The target is a bacterial ABC transporter ATP-binding protein, possibly just one domain of it.

Target sequence: MRQRAALIRTLVLKPELLLLDEPFSALDYQTRLNTANDIGNIIKKEHKTAILVTHDISEAVSLGSQVVVLTRRPATVKRVIPVQFPSGLTPLERRNTPEFKTYFNLIWKELTEHA

Starting nanobody, numbered sequentially along its chain: DVQLVESGGGLVQAGGSLRVSCAASGRTSSTQAMGWFRQAPGKEREFVAAIFLDVDFTYYADSVKGRFTISRDSAKNTVYLQMNSLKPEDTAVYYCAAVPYGSLPLYGAAEDFAYWGQGTQVTVSS

This is the structural model for those sequences.
Amino acid sequence: MRQRAALIRTLVLKPELLLLDEPFSALDYQTRLNTANDIGNIIKKEHKTAILVTHDISEAVSLGSQVVVLTRRPATVKRVIPVQFPSGLTPLERRNTPEFKTYFNLIWKELTEHA
Amino acid sequence: DVQLVESGGGLVQAGGSLRVSCAASGRTSSTQAMGWFRQAPGKEREFVAAIFLDVDFTYYADSVKGRFTISRDSAKNTVYLQMNSLKPEDTAVYYCAAVPYGSLPLYGAAEDFAYWGQGTQVTVSS
């Protein structure tokens, strides 16, 4: 509840770039899914550019158009993974596609594989 | 809070198979992943296997890969560990553990798992 209200207040101020730092971390699973879906649709509808910092692979794939995998300390860009789904899918709908698990597996490998 | 109850432990001969189960209850909707750890006498608890519940993505410790399979039934509240080709070195107390949303359980670090069961004994005789 509080995090959804905070994002709505930020969008009313019409910022050029949104930074969402672990925005759903305190929510239970169902509330997280619904809130992420609503916020993703609002950002898309308002044509905003957003950076989402998350440790949840499923959030990154459901919400993102690109996923930037960082190395461990010091954090640098390891890989940029374009995320493509059939057009018009909401974040929740992305979760029900075969592409979703494929991207999850790819990102998991980038996070866990040593150079 | 989530409560975890293991079952299915026992005595089995080397080369045999055993399945252990973990039933979850309580606030299970807050659980991102579930997994198994094991602890042999005098040793530290070690990671065995885990599954991300939203995507059914599984990962394993190298020592059990190819021999153990983690799964869940269609209900999201029970996970299983199928242990095949058991060795005496697999003798341990097997603990079920769960990761709440908000943690990323990379590399099987025990500190990422907030909820733990009481454990079930698995003994592999030679």

All structures and binding effects described here are computed predictions, not measurements.

Is a binder with glutamine in place of Val55, histidine in place of Tyr59, phenylalanine in place of Tyr101 and aspartate in place of Ser103 predicted to bind less well than the starting design, our first reference? Yes, far less well. In the reference, Val55 rests on the target's Phe100 and Phe104, Tyr59 on its Trp108, and Tyr101 on its Tyr29 and Arg32, while Ser103 makes a backbone hydrogen bond with its His55. The variant has no reliable pose, and no single mutation can be blamed.

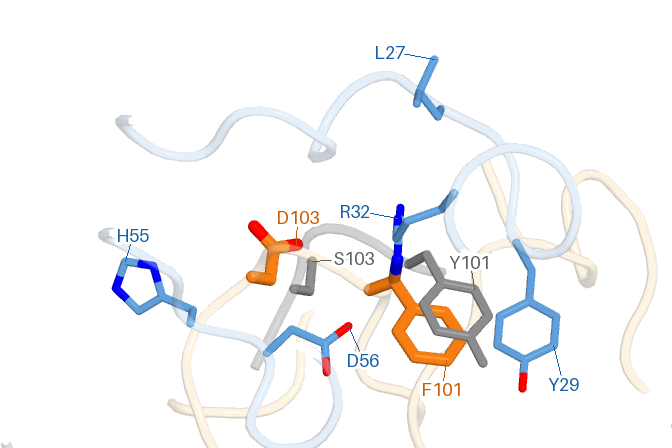
Phenylalanine in place of Tyr101 and aspartate in place of Ser103 near target Tyr29, Arg32 and His55, with old side chains gray, new ones orange and target residues blue. Only one of the repeated predictions is pictured each time, with dashes for its possible hydrogen bonds; the description keeps to bonds found in a majority of the models.

Does predicted binding get worse or better with alanine in place of Phe57 and isoleucine in place of Tyr101? Much worse, most likely. Phe57, in the binder's CDR2 loop, lies against the target's Phe104, Asn105 and Trp108, a surface alanine is probably too small to cover. But Tyr101 loses its ring too, so either mutation could explain why no clear pose emerges.

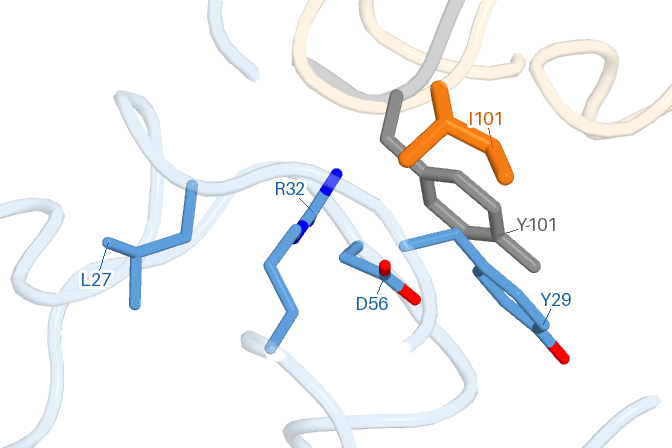
Isoleucine in place of Tyr101, beside target Leu27, Tyr29, Arg32 and Asp56.

Is the variant with valine in place of Phe52 predicted to be the better binder? No, it is predicted to be far worse. This CDR2 ring nestles against the target's Phe104 and Trp108, and without it the binder cannot be placed confidently. Valine is also hydrophobic, but presumably lacks the reach and flat face these aromatic neighbors favor.

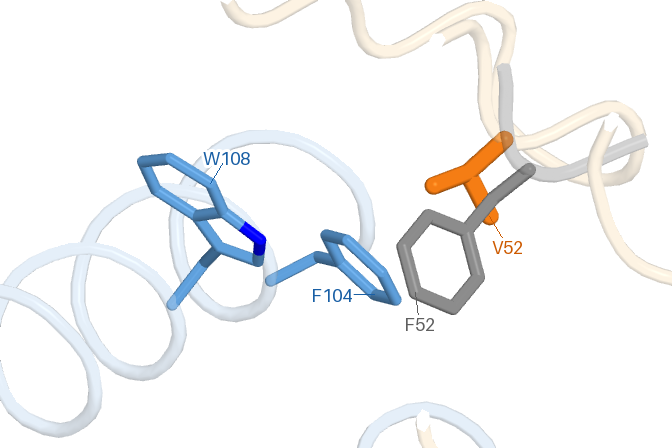
Valine in place of Phe52, beside target Phe104 and Trp108.

Do threonine in place of Tyr101 and aspartate in place of Ser103 strengthen the binder's modelled hold? No, it becomes much weaker, with no settled pose. Threonine offers less surface to the target's Tyr29 and Arg32, and aspartate brings a charge near its His55. This step cannot separate the two CDR3 mutations.

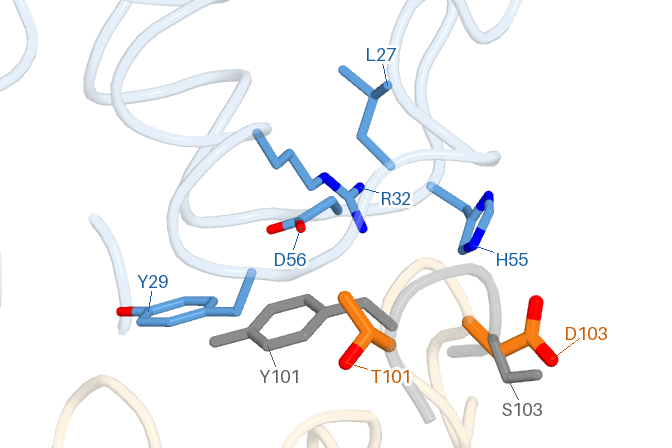
Threonine in place of Tyr101 and aspartate in place of Ser103, near target Tyr29, Arg32 and His55.

Weaker or stronger in prediction: the binder with glutamine in place of Asp54? Far weaker. This CDR2 aspartate touches the target's Tyr29, hydrogen-bonds to its Ser58 and forms a salt bridge with its Arg95, despite the like charge of target Asp56 nearby. Glutamine is longer and neutral, so it cannot keep the salt bridge, which may be why the pose becomes uncertain.

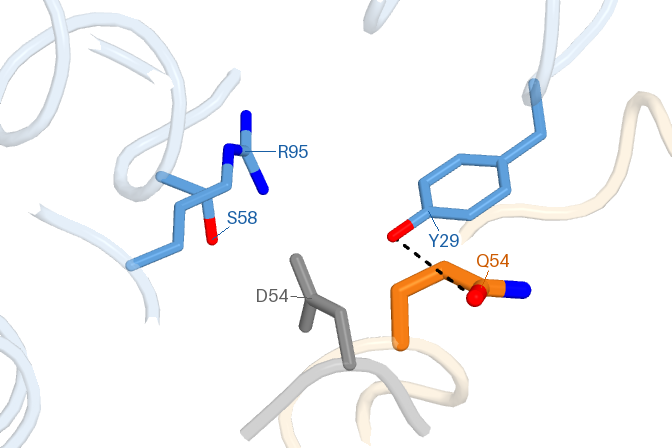
Glutamine in place of Asp54, beside target Tyr29, Ser58 and Arg95.

With arginine in place of Ser30 and asparagine in place of Leu104, is the binder expected to bind less well than the reference? No, it is predicted to bind better, and becomes the new reference. Ser30, in CDR1, has no lasting contact, whereas arginine hydrogen-bonds to the backbone of target Ala26 and lies against target Asp28. Leu104 only grazes the target's His55, and asparagine finds no steady partner. The contacts point toward arginine's longer reach, though neither mutation is tested alone.

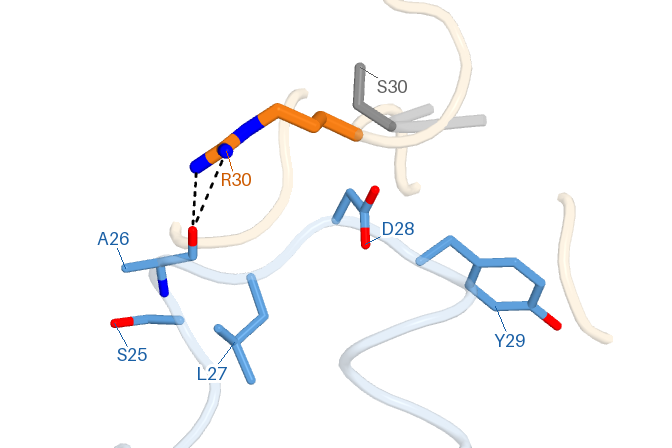
Arginine in place of Ser30, beside target Ala26, Leu27 and Asp28.

Does predicted binding get worse or better with tyrosine in place of the new Arg30? Better, most likely, so this variant takes over as the reference. The hydrogen bond to the backbone of target Ala26 goes, but the ring settles against the target's Leu27 and Asp28. Broader packing on this loop may more than repay the loss, and a positive charge appears unnecessary.

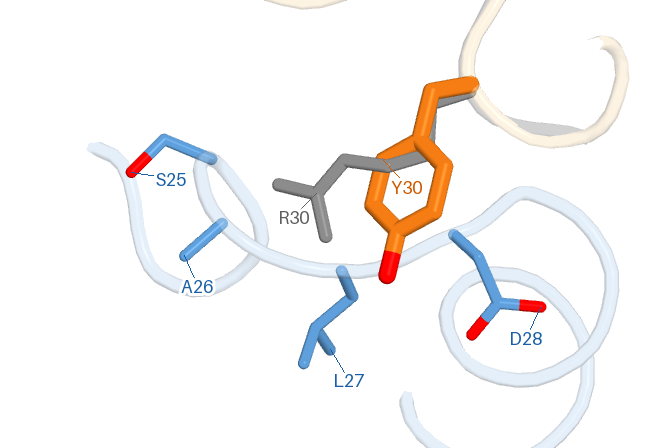
Tyrosine in place of Arg30, beside target Ala26, Leu27 and Asp28.

Do tryptophan in place of Val55 and valine in place of Tyr59 make a better predicted binder? No, a far worse one, with no dependable pose. Val55 fits against the target's Phe100, Lys101 and Phe104, where tryptophan may be too bulky. Valine at 59 meanwhile removes the ring that meets target Trp108. Either could be responsible.

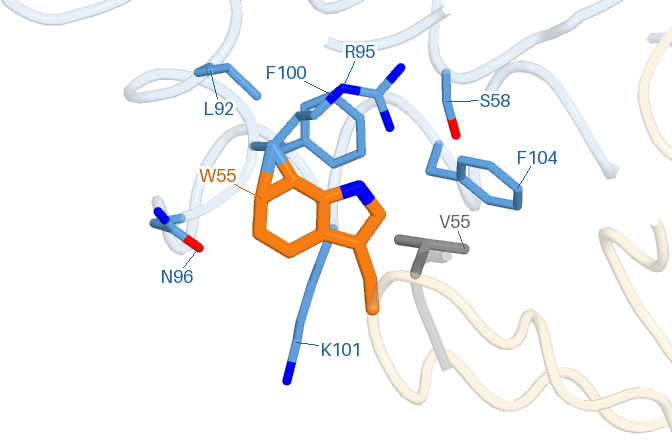
Tryptophan in place of Val55, near target Phe100, Lys101 and Phe104.

Do aspartate in place of Ser29, arginine in place of Tyr30, threonine in place of Gln32 and glutamate in place of Asp56 strengthen the modelled hold? Yes, and all four enter the reference. Asp29 gives up serine's backbone hydrogen bond with target Tyr29, only brushing that region, and Thr32 loses a faint contact with target Asp56. Glu56 keeps the backbone hydrogen bond to target Lys101. Arg30 bonds to the backbone of the target's Ser25 and Leu27, although it sits near the like-charged target Arg32.

The pose also shifts: the binder's Tyr101 leaves target Tyr29, meets target Ser25 and His55, and hydrogen-bonds to target Glu59. Since tyrosine beats arginine at position 30 when changed alone, the gain may come from this overall rearrangement.

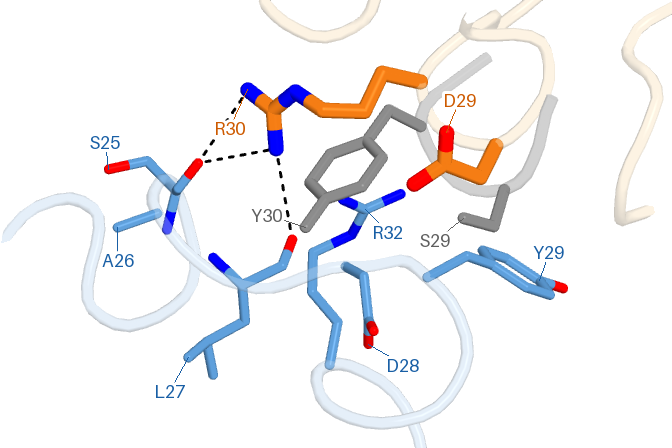
Arginine in place of Tyr30 and aspartate in place of Ser29, near target Ser25, Leu27, Tyr29 and Arg32.

Weaker or stronger in prediction: the binder with glutamine in place of Asp29 and phenylalanine in place of Tyr107? Much weaker. Position 29 skims the same target residues as before. Tyr107, in CDR3, rests on the target's Trp108 and Thr112 and makes a backbone hydrogen bond with the latter, while phenylalanine only brushes Trp108. The missing hydroxyl may unseat the ring, but the charge lost at 29 could also matter.

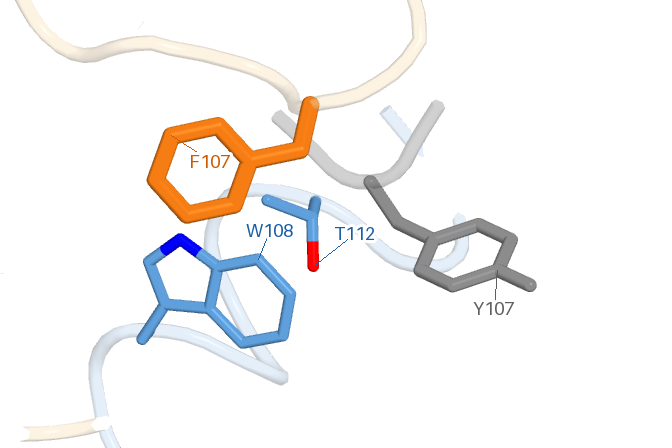
Phenylalanine in place of Tyr107, beside target Trp108 and Thr112.

Is the variant with tryptophan in place of Ser103 expected to bind less well than the reference? Yes, far less well. Serine lightly touches the target's Gln3 and His55, and tryptophan merely grazes His55. Despite gains elsewhere, the binder's Asn104 comes off target Ile57, and its Pro105 and Tyr107 lose backbone hydrogen bonds with target Trp108 and Thr112. The large ring seems to disturb the neighboring stretch of CDR3.

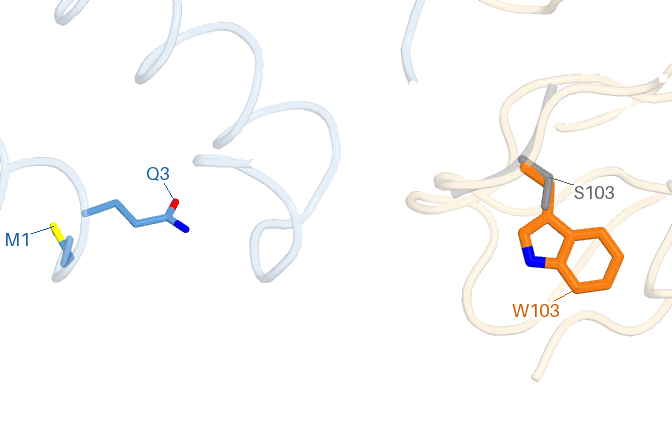
Tryptophan in place of Ser103, near target Met1 and Gln3.

Does predicted binding get worse or better with methionine in place of Phe52? Much worse, most likely, and no convincing pose remains. Methionine is longer and more flexible than the earlier valine, yet it does not substitute either. The target's Phe104 and Trp108 appear to favor an aromatic partner.

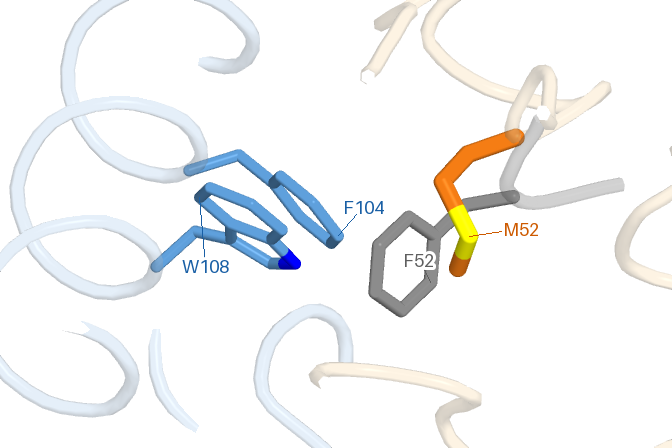
Methionine in place of Phe52, beside target Phe104 and Trp108.

Is the variant with serine in place of Leu106 predicted to be the better binder? No, it is comparable, and the reference stays. Leucine leans on the target's Leu111 and Thr112, while serine just brushes its Trp108 and Thr112. The binder's Tyr107 also loses its backbone hydrogen bond. The contacts do not explain why these losses cost so little.

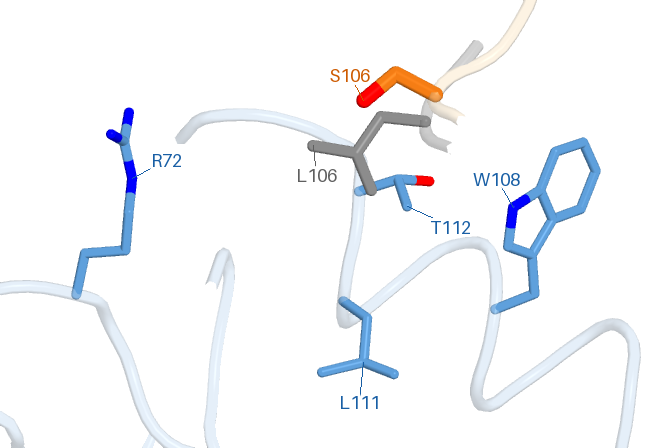
Serine in place of Leu106, near target Trp108, Leu111 and Thr112.

Does tyrosine in place of Ser103 strengthen the modelled hold? No, it weakens it greatly. The ring makes only glancing contact with target His55, and the binder's Leu106 comes away from target Leu111. That small change hardly explains the drop, but together with the tryptophan result it suggests that bulk is unwelcome here.

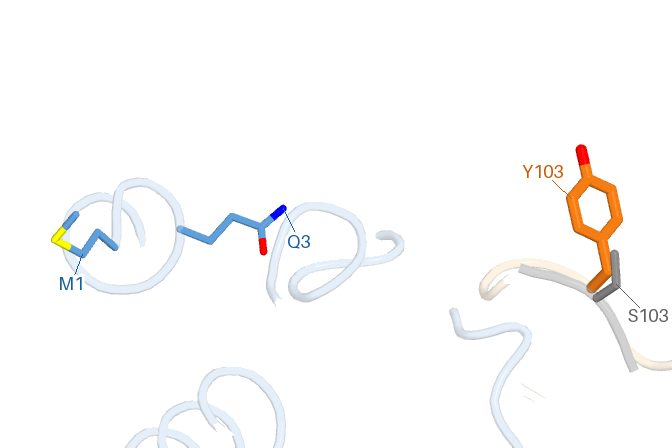
Tyrosine in place of Ser103, near target Met1 and Gln3.

Weaker or stronger in prediction: the binder with isoleucine in place of Tyr101, this time alone? Far weaker. Tyrosine lies against the target's Ser25, Arg32 and His55 and hydrogen-bonds to its Glu59. Isoleucine, which has no hydroxyl, instead meets target Asp28, Tyr29 and Arg32. The pose shifts and, although new contacts form elsewhere, the binder's Arg30 loses its bonds to the target backbone. Tyrosine probably helps position CDR1 as well as CDR3.

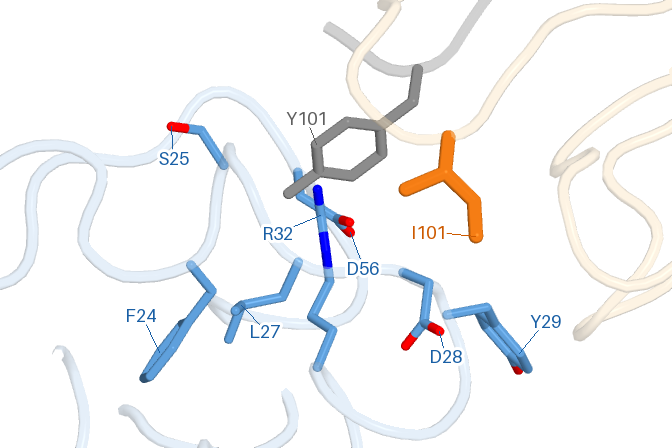
Isoleucine in place of Tyr101, among target Ser25, Asp28, Tyr29 and Arg32.

With lysine in place of Asp54, is the binder predicted to bind less well than the reference? Yes, far less well, and its pose is unresolved. Lysine would put a positive charge where aspartate pairs with the target's Arg95 and bonds to its Ser58. As with glutamine, the result suggests that this site favors a short, acidic side chain.

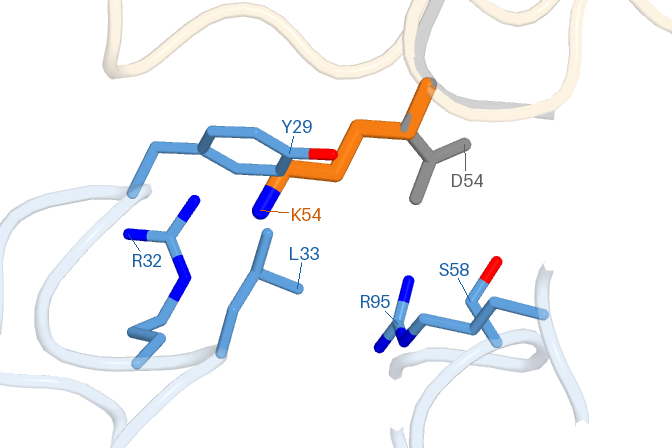
Lysine in place of Asp54, laid onto the earlier design's pose beside target Tyr29, Ser58 and Arg95.

The best design overall is the reference set at the ninth step, which differs from the start by Asp29, Arg30, Thr32, Glu56 and Asn104. It is predicted to bind far better than the start, with moderate confidence in its interface.

Final sequence: DVQLVESGGGLVQAGGSLRVSCAASGRTDRTTAMGWFRQAPGKEREFVAAIFLDVEFTYYADSVKGRFTISRDSAKNTVYLQMNSLKPEDTAVYYCAAVPYGSNPLYGAAEDFAYWGQGTQVTVSS

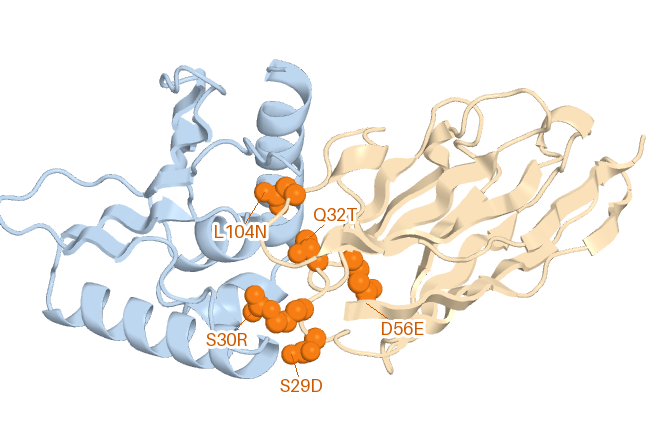
The whole final complex, with the target pale blue, the binder pale orange and side chains that differ from the start as orange spheres.

Against this target, the predictions favor an aromatic ring at binder position 52 for the target's Phe104 and Trp108, aspartate at 54 for its Ser58 and Arg95, and tyrosine at 101 to reach its Glu59. The binder's Val55, Phe57, Tyr59 and Tyr107 also cover the target's aromatic surface and look worth keeping, though they change only alongside other mutations. Position 30 favors a large side chain that reaches the target loop from Ser25 to Asp28, with tyrosine or arginine serving according to context, while position 106 tolerates serine. The predictions argue against nonaromatic replacements at 52 or 101, a neutral or positive side chain at 54, and bulky rings at 103.